# Redesigning an antibody Fv against a DUF4878 protein

The target was a DUF4878 domain-containing protein from Bacteroidota.

Target sequence: MKKLNLYPYCAAVLVFIFLSCDSESTIDNATSFDSKISDFSDEPATKHVNFNHPVKVVESVFEAARTYNLEILNNLCDPFGENNDASRKICELSDDEIDIFVHEFSEGMILDNVMIKGDTARVPIRYGINGDKESIITLIKREKKWFILNF

Starting Fv, numbered sequentially along each chain: VH: QVQLVESGPALVKPTQTLTLTCSFSGFPLNVEKIAVSWIRQPPGKALEWLALIDHDDDKSYSSSLKTRLTISKDTSKSQVVLTMTNMDPVDTATYYCARVLILSSPKYARLNLWGRGTLVTVSS VL: QPVLTQPPSASGTPGQRVTISCSGSSSNIGSYAVSWYQQVPGTAPKLLIYGNNKRRSGVPDRFSGSKSATSASLAISGLQSEDEADYYCAANDSSSPLGTVFGGGTKLTVL

Folding the sequences together gives this model.
């Protein structure tokens, strides 16, 4: 992967040496097709997620629902895989569950009385259509980052 | 309530222009991860992709049909419209609209919700 | 002419394993994830497998997908009479990055 980007960078950095660039590296039909693909970022889907605070991780769940940015959900959950069944359904959201998730969490709110003790956190939330449901999201800290553990 | 519903069914004569409306509900079309496509299927034959429109009003068309197709959307009415000119009996098919789920990479794009389809018959 | 090539038919008896192949090129299956759609006669297609090998909720684990290079395969183990349907593979294609190319479909008959 990294080698494919060297050709354009090389041309920009290496002075105006003619033309050796013409020798085709060819160009590569792959290069032509890749121009349409180059609009896509190689950055990780989670680049805007703030893992440093449990409240910010919970907010990312609600933002994922509002924007259909659902690929981040698996990365919000415990990398050691100790999630309960309810949280795992969010982490491993199936295509036929997407719209239910979006409707339940798009307007989710964090309530008062967030509790952080050591490597665990409890974040009370209100969610559901018209704010008619409440739950507590439990998070766990792994290597200075916070992850969803239980719903 | 999450669904897409195609207008019709329709009977058109050769050379006429077909206009199909896809009415969708329960999801937006102004988010980057969602697009709408049209697909058709002649009786007893394979699925054929026709066109797509995304959140930014970017459009893609089947290369063999692109001169006959126009796709547009009206997000305030939750509608996507396909127009196909110069209809011919070989265009007789069931026409579907479908939601395309696009991740941040198009590598995983897929049609995860389909309308029930509408029969379009072209005959004199 | 479908862009992706599938056998036009496949068959098996209840309990058998059947595979349906899907052949493409570097511009589609080689670059993009494969989806599989099931179509029961008289109904709209529905998504069965996405991301090469991920099942939608409610799809039995006897359905599995795989991909190698520019080819994909749908396998159905423990074949049942309700599996009789048409099956289509699909992927995006780099010539139209948001456009979908379909296989020609495989009619699966359960004998």
């Amino acid at each position: 992967m990294k080698k494919l980007n060297l050709y354009p960078y090389c041309a920009a950095v290496l002075v105006f040496i003619f033309l050796s660039c013409d020798s085709e590296s060819t160009i590569d039909n792959a290069t032509s097709f890749d121009s349409k693909i180059s609009d896509f970022s190689d950055e990780p889907a989670t680049k805007h997620v703030n893992f440093n605070h449990p409240v910010k991780v919970v907010e990312s769940v609600f933002e994922a629902a509002r924007t259909y940015n659902l690929e981040i959900l698996n990365n919000l959950c415990d990398p050691f895989g100790e999630n309960n069944d309810a949280s795992r359904k969010i982490c491993e959201l199936s295509d036929d569950e997407i719209d239910i998730f979006v409707h339940e969490f798009s307007e989710g709110m964090i309530l008062d009385n967030v509790m952080i003790k050591g490597d665990t956190a409890r974040v009370p939330i209100r969610y559901g259509i018209n704010g008619d449901k409440e739950s507590i999201i439990t998070l766990i800290k792994r290597e200075k980052k916070w992850f969803i553990l239980n719903f | 309530q999450v669904q897409l519903v195609e207008s019709g069914p329709a009977l058109v004569k050769p050379t006429q222009t077909l206009t199909l409306t896809c009415s969708f509900s329960g999801f937006p079309l102004n988010v980057e991860k969602i697009a709408v496509s049209w697909i058709r299927q002649p009786p007893g034959k394979a699925l054929e992709w026709l066109a797509l429109i995304d959140h930014d009003d970017d459009k893609s068309y089947s290369s063999s049909l692109k001169t006959r197709l126009t796709i547009s959307k009206d997000t305030s009415k939750s509608q996507v419209v396909l127009t196909m000119t110069n209809m011919d009996p070989v265009d007789t098919a069931t026409y579907y609209c479908a939601r395309v789920l696009i991740l941040s990479s198009p590598k995983y794009a897929r049609l995860n919700l389909w309308g029930r389809g509408t029969l379009v018959t072209v005959s004199s | 002419q479908p862009v992706l090539t599938q056998p036009p038919s496949a068959s098996g008896t209840p309990g058998q394993r059947v595979t349906i192949s899907c052949s493409g090129s570097s511009s589609n299956i080689g670059s993009y994830a494969v989806s599989w759609y099931q179509q029961v006669p008289g109904t709209a297609p529905k998504l069965l497998i996405y991301g090469n090998n991920k099942r939608r909720s409610g799809v039995p684990d006897r359905f599995s997908g795989s991909k190698s290079a520019t080819s994909a395969s749908l396998a159905i183990s423990g074949l049942q009479s309700e599996d009789e349907a048409d099956y289509y593979c699909a992927a995006n294609d780099s010539s139209s990055p948001l456009g979908t190319v379909f296989g020609g479909g495989t009619k699966l008959t359960v004998l």

All structures and binding outcomes here came from prediction, not measurement.

## Design 1

With heavy-chain L101Y and S104G introduced, predicted affinity for the target rose. In CDR-H3, Leu101 had only grazed target Asp95 and Ile98. Tyr101 packed against target Tyr68, Leu70 and Ile98 and hydrogen-bonded to the backbones of Tyr68 and Leu70. Gly104 gave up serine's side-chain hydrogen bond to target Glu71 but kept the backbone one. The pose shifted, and light-chain Arg56 left target Asp95.

Tyrosine's ring and hydroxyl plausibly suited this mix of greasy side chains and available backbone, although neither swap was tested alone. Both were carried forward.

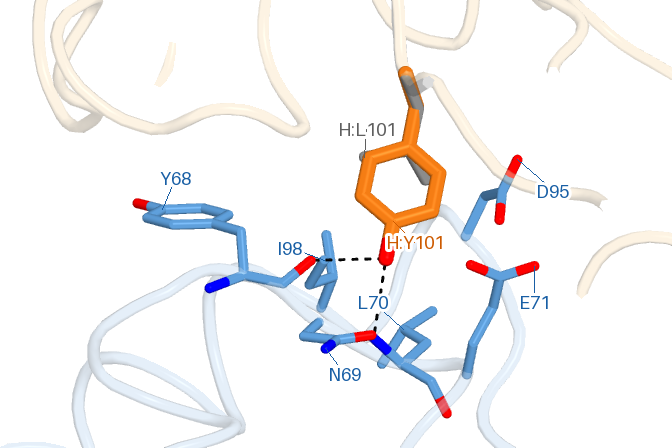
Heavy-chain L101Y, with the old side chain in gray, the new one in orange, and target residues including Tyr68, Leu70 and Ile98 in blue. The close-ups each come from a single predicted structure, whose polar contacts are dashed; the text follows the consensus of the predictions, so the two can differ.

## Design 2

According to the prediction, the variant with heavy-chain S105K and light-chain G51S bound about as well as the best design so far. Ser105 had hydrogen-bonded to target Asp42, whereas Lys105 found no lasting partner. Light-chain position 51 made no steady contact as either residue. The Asp42 bond therefore looked dispensable. Neither swap was kept.

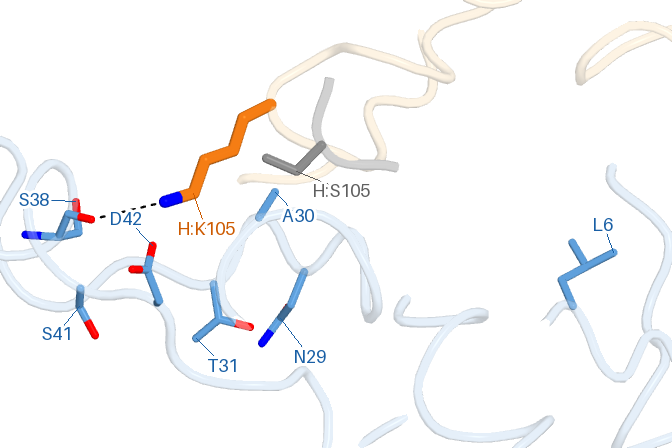
Heavy-chain S105K near target Ser38, Ser41 and Asp42.

## Design 3

Heavy-chain R99K in CDR-H3, together with light-chain S57Y in CDR-L2, greatly weakened predicted binding. Arg99 had formed a salt bridge with target Asp99, and the Ser57 backbone had hydrogen-bonded to target Ser94 and Asp96. The variant could not be placed reliably, so its contacts were unknown. Lysine may have lacked arginine's reach, or tyrosine may have crowded the site. The pair was dropped.

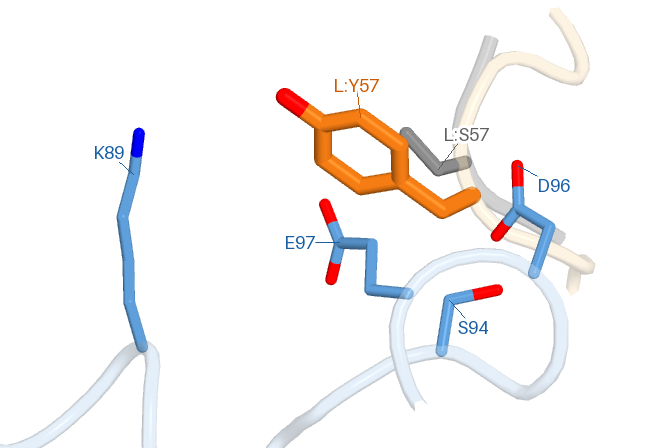
Light-chain S57Y near target Ser94, Asp96 and Glu97.

## Design 4

Under heavy-chain L103K and light-chain S57N, modelled binding was roughly preserved. Lys103 lay against target Glu71 as leucine had, forming no salt bridge despite its charge. Asn57 kept the backbone bond to target Asp96, and its amide hydrogen-bonded to target Ser94 and Glu97. Light-chain Arg56 gained a salt bridge to target Asp96, while heavy-chain Tyr101 lost its bond to target Leu70. The new polar contacts brought no clear net benefit, and the swaps were set aside.

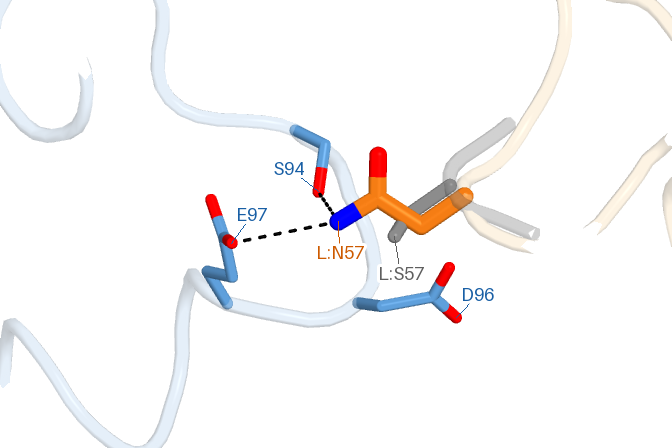
Light-chain S57N beside target Ser94, Asp96 and Glu97.

## Design 5

With heavy-chain R99M and light-chain S57T in place, computed affinity fell sharply. No trustworthy pose emerged, and both were discarded. Uncharged methionine could not replace the Arg99 salt bridge to target Asp99, and branched threonine may have disturbed the backbone bonds to target Ser94 and Asp96. Since position 57 had accepted asparagine, losing Arg99 was the likelier cause here and in design 3, though it was never isolated.

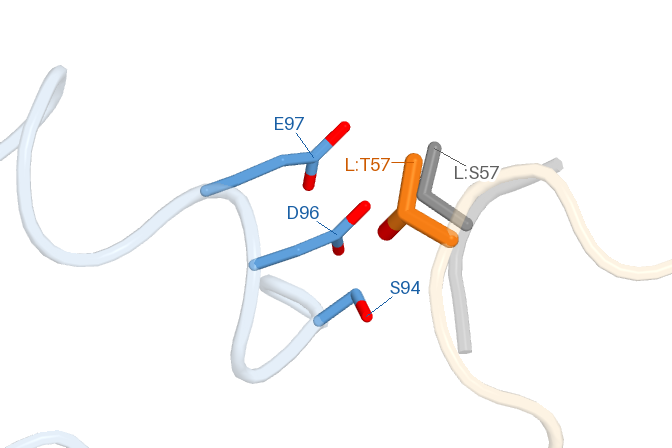
Light-chain S57T with target Ser94, Asp96 and Glu97.

## Design 6

The heavy-chain K33Y and R110Y variant was predicted to bind far worse than the best design so far. Lys33 in CDR-H1 had rested on target Tyr68 and Asn69 and paired with Glu71, while Arg110 in CDR-H3 had paired with target Asp95. The variant had no dependable pose, but neutral tyrosines could supply neither salt bridge, a probable handicap on this acidic surface. Neither was retained.

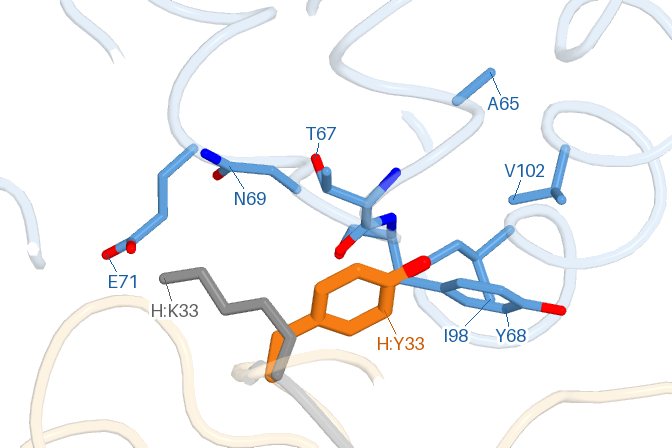
Heavy-chain K33Y near target Tyr68, Asn69 and Glu71.

## Design 7

Heavy-chain I34K in CDR-H1, with light-chain A33V in CDR-L1, severely weakened modelled binding. Ile34 had packed against target Tyr68, while Ala33 had no stable target contact. The new complex was too uncertain to interpret. Putting a charge into a hydrophobic contact was one plausible cost, though valine could also have disturbed its own loop. Both were rejected.

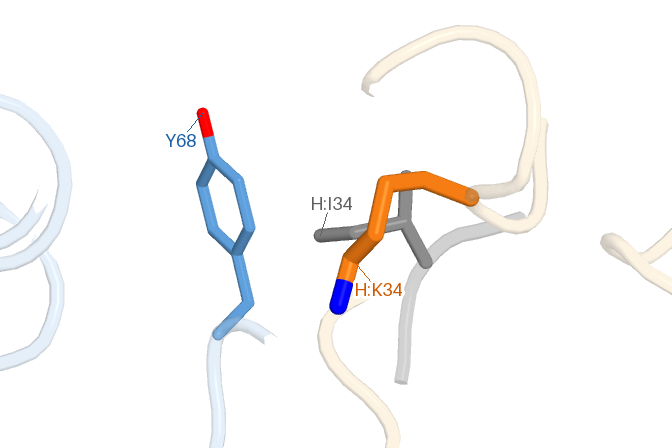
Heavy-chain I34K beside target Tyr68.

## Design 8

Under heavy-chain V100I and L103Y, predicted binding was greatly improved. Little changed locally in CDR-H3: position 100 still had no steady target contact, and Tyr103 sat against target Glu71 as leucine had.

The pose shifted, however, and the light chain engaged more fully. Its Tyr50 hydrogen-bonded to the backbone of target Asp95, its Arg56 formed a salt bridge with that aspartate, and its Ser57 added a side-chain bond to target Asp96. Heavy-chain Tyr101 lost its bond to target Leu70. The bulkier loop may have seated the Fv more favorably, but the credit could not be divided. Both swaps joined the best design so far.

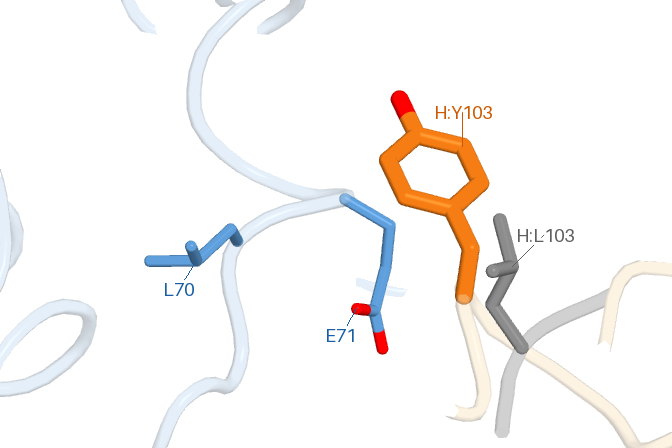
Heavy-chain L103Y beside target Leu70 and Glu71.

## Design 9

With heavy-chain D58F and R110K introduced, expected affinity dropped steeply. Asp58 in CDR-H2 had no regular partner, whereas Phe58 leaned on target Lys36, which also paired with heavy-chain Asp54. Lys110 kept the salt bridge to target Asp95. Yet heavy-chain Asn112 lost its packing there, and light-chain Tyr50 and Ser57 lost the hydrogen bonds gained in design 8. New contacts elsewhere apparently could not offset a loosened network around target Asp95 and Asp96. The pair was dropped.

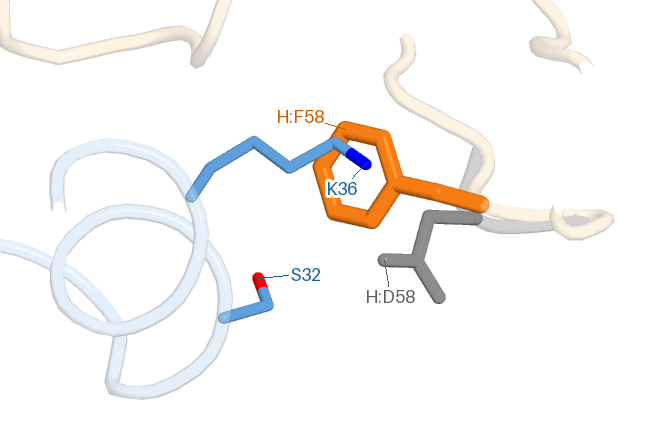
Heavy-chain D58F near target Ser32 and Lys36.

## Design 10

The heavy-chain I34L and I102L variant bound worse in the prediction than the best design so far. Leu34 still touched target Tyr68, and Leu102 brushed target Ile37 where isoleucine had made no lasting contact. As the pose moved, some packing appeared elsewhere, but light-chain Ser57 lost its side-chain bond to target Asp96. That loss may have contributed, although the contacts gave no clear explanation. Both isoleucines stayed.

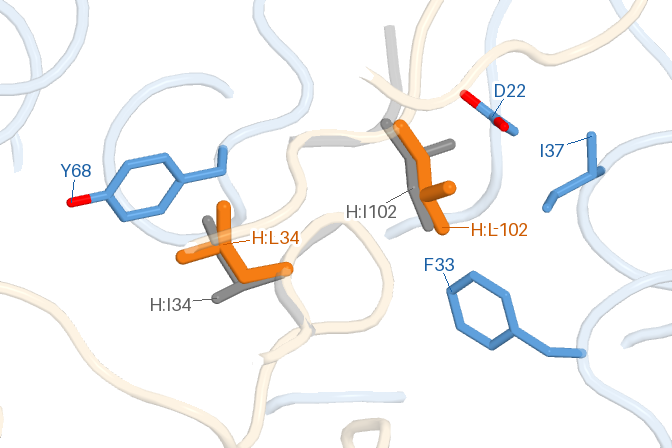
Heavy-chain I34L and I102L with target Phe33, Ile37 and Tyr68.

## Design 11

Light-chain Y50H in the framework and S57Q in CDR-L2 weakened computed binding. The shorter His50 lost tyrosine's packing and hydrogen bond at target Asp95. Gln57 bonded to target Ser94 and Glu97 but let go of Asp96. Target Asp95 also lost its bonds to heavy-chain Asn112 and light-chain Arg56, and target Glu71 its salt bridge to heavy-chain Lys33. Fresh hydrogen bonds from heavy-chain Tyr101 and Tyr103 seemingly did not compensate, and neither swap was kept.

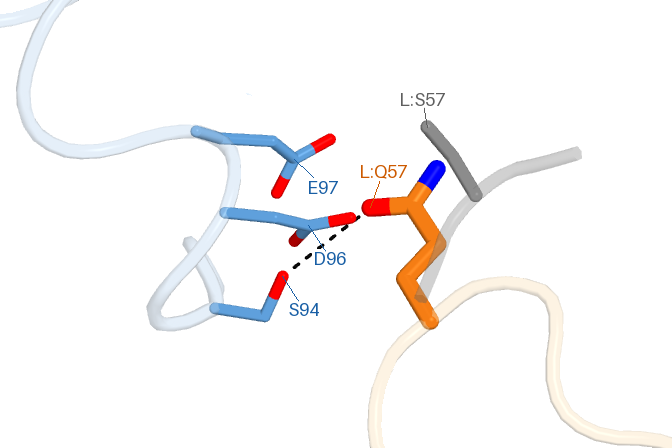
Light-chain S57Q near target Ser94, Asp96 and Glu97.

## Design 12

Under heavy-chain N30I and I34F, predicted binding was badly impaired. Position 30 had no steady contact before or after. Phe34 still met target Tyr68, but heavy-chain Tyr101 lost both its packing and its hydrogen bond there, and heavy-chain Gly104 lost its bond to target Glu71. The larger ring may have displaced CDR-H3 from the patch they shared. Both swaps were discarded.

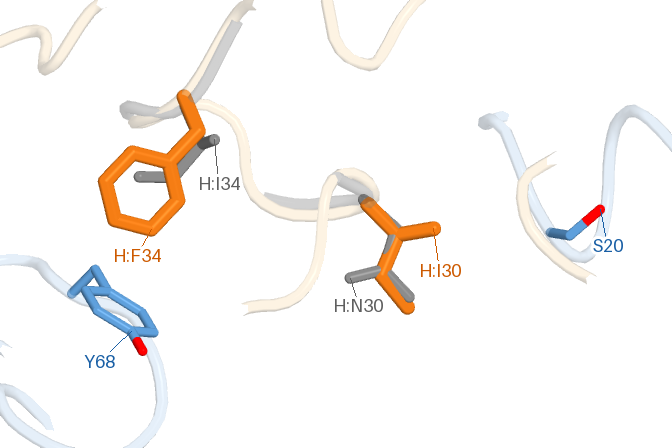
Heavy-chain N30I and I34F with target Ser20 and Tyr68.

## Design 13

With heavy-chain E32W and G104K introduced, modelled affinity fell. Glu32 had no consistent partner, and Trp32 only skimmed target Phe40. Lys104 packed against target Glu71 without forming a salt bridge, and glycine's backbone hydrogen bond disappeared. That was probably a poor exchange, though tryptophan may have shared the blame. Neither was carried forward.

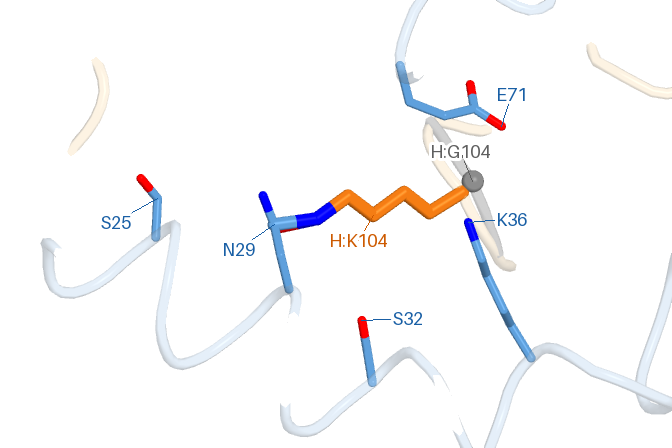
Heavy-chain G104K near target Ser32, Lys36 and Glu71.

## Design 14

According to the prediction, the heavy-chain H55L and N112A variant bound far worse than the best design so far. Asn112 had packed against target Asp95 and hydrogen-bonded to it, a bond alanine's methyl group could not make. His55 had no steady target contact but might have supported CDR-H2. With no reliable pose, either explanation remained tentative. The pair was rejected.

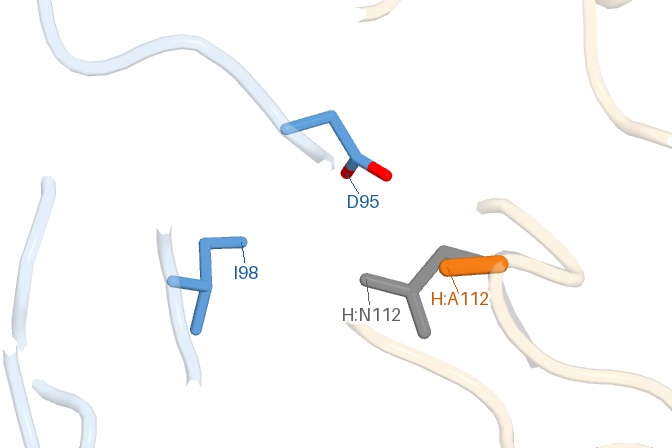
Heavy-chain N112A near target Asp95 and Ile98.

## Design 15

Heavy-chain G104L in CDR-H3, with light-chain Y50P in the framework, weakened predicted binding. Leu104 kept the backbone bond to target Glu71 and added packing, so that bond did not require glycine. Pro50 scarcely reached target Asp95, which tyrosine had held. Light-chain Arg56 lost its salt bridge there, and light-chain Ser57 its side-chain bond to target Asp96. As in design 11, removing Tyr50 was a likely cause. Neither swap was kept.

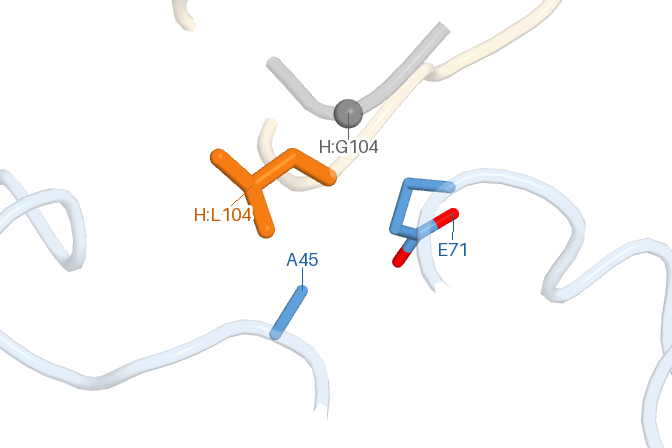
Heavy-chain G104L near target Ala45 and Glu71.

## The final design and what the target wanted

Design 8 was the best overall. It carried heavy-chain V100I, L101Y, L103Y and S104G, had a confidently modelled interface, and was predicted to bind far better than the starting Fv.

Final sequence: VH: QVQLVESGPALVKPTQTLTLTCSFSGFPLNVEKIAVSWIRQPPGKALEWLALIDHDDDKSYSSSLKTRLTISKDTSKSQVVLTMTNMDPVDTATYYCARIYIYGSPKYARLNLWGRGTLVTVSS VL: QPVLTQPPSASGTPGQRVTISCSGSSSNIGSYAVSWYQQVPGTAPKLLIYGNNKRRSGVPDRFSGSKSATSASLAISGLQSEDEADYYCAANDSSSPLGTVFGGGTKLTVL

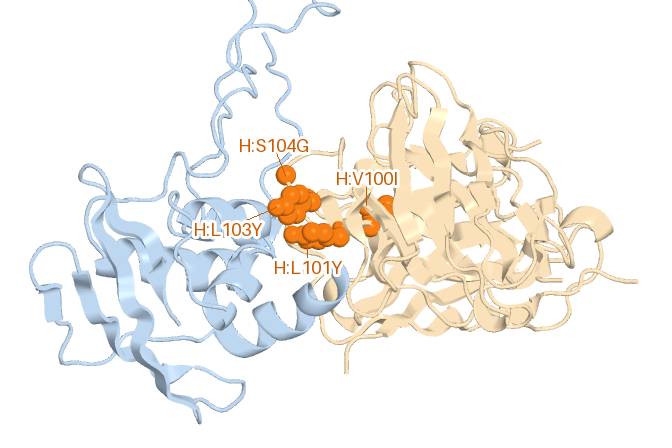
The final complex, with the target in pale blue, the binder in pale orange, and side chains that differ from the start as orange spheres.

The predictions favored positive charges and hydrogen-bond donors facing the target's acidic helix. Heavy-chain Arg99 met target Asp99, while heavy-chain Arg110 and Asn112 and light-chain Tyr50, Arg56 and Ser57 surrounded target Asp95 and Asp96.

Around target Tyr68, they favored snug packing from heavy-chain Pro28, Val31, Ile34 and Tyr101, the last also bonding to the target backbone. At target Glu71, they favored heavy-chain Lys33 for charge, Tyr103 (alongside Ile100) for packing, and a backbone hydrogen bond from position 104.

Because swaps came in pairs, warnings about single positions remained inferences. The predictions disfavored designs that replaced heavy-chain Arg99 or Arg110, even with lysine, changed the shape or charge of heavy-chain Ile34, or removed heavy-chain Asn112 or light-chain Tyr50. They favored preserving the network around target Asp95 and Asp96 over adding contacts at its expense.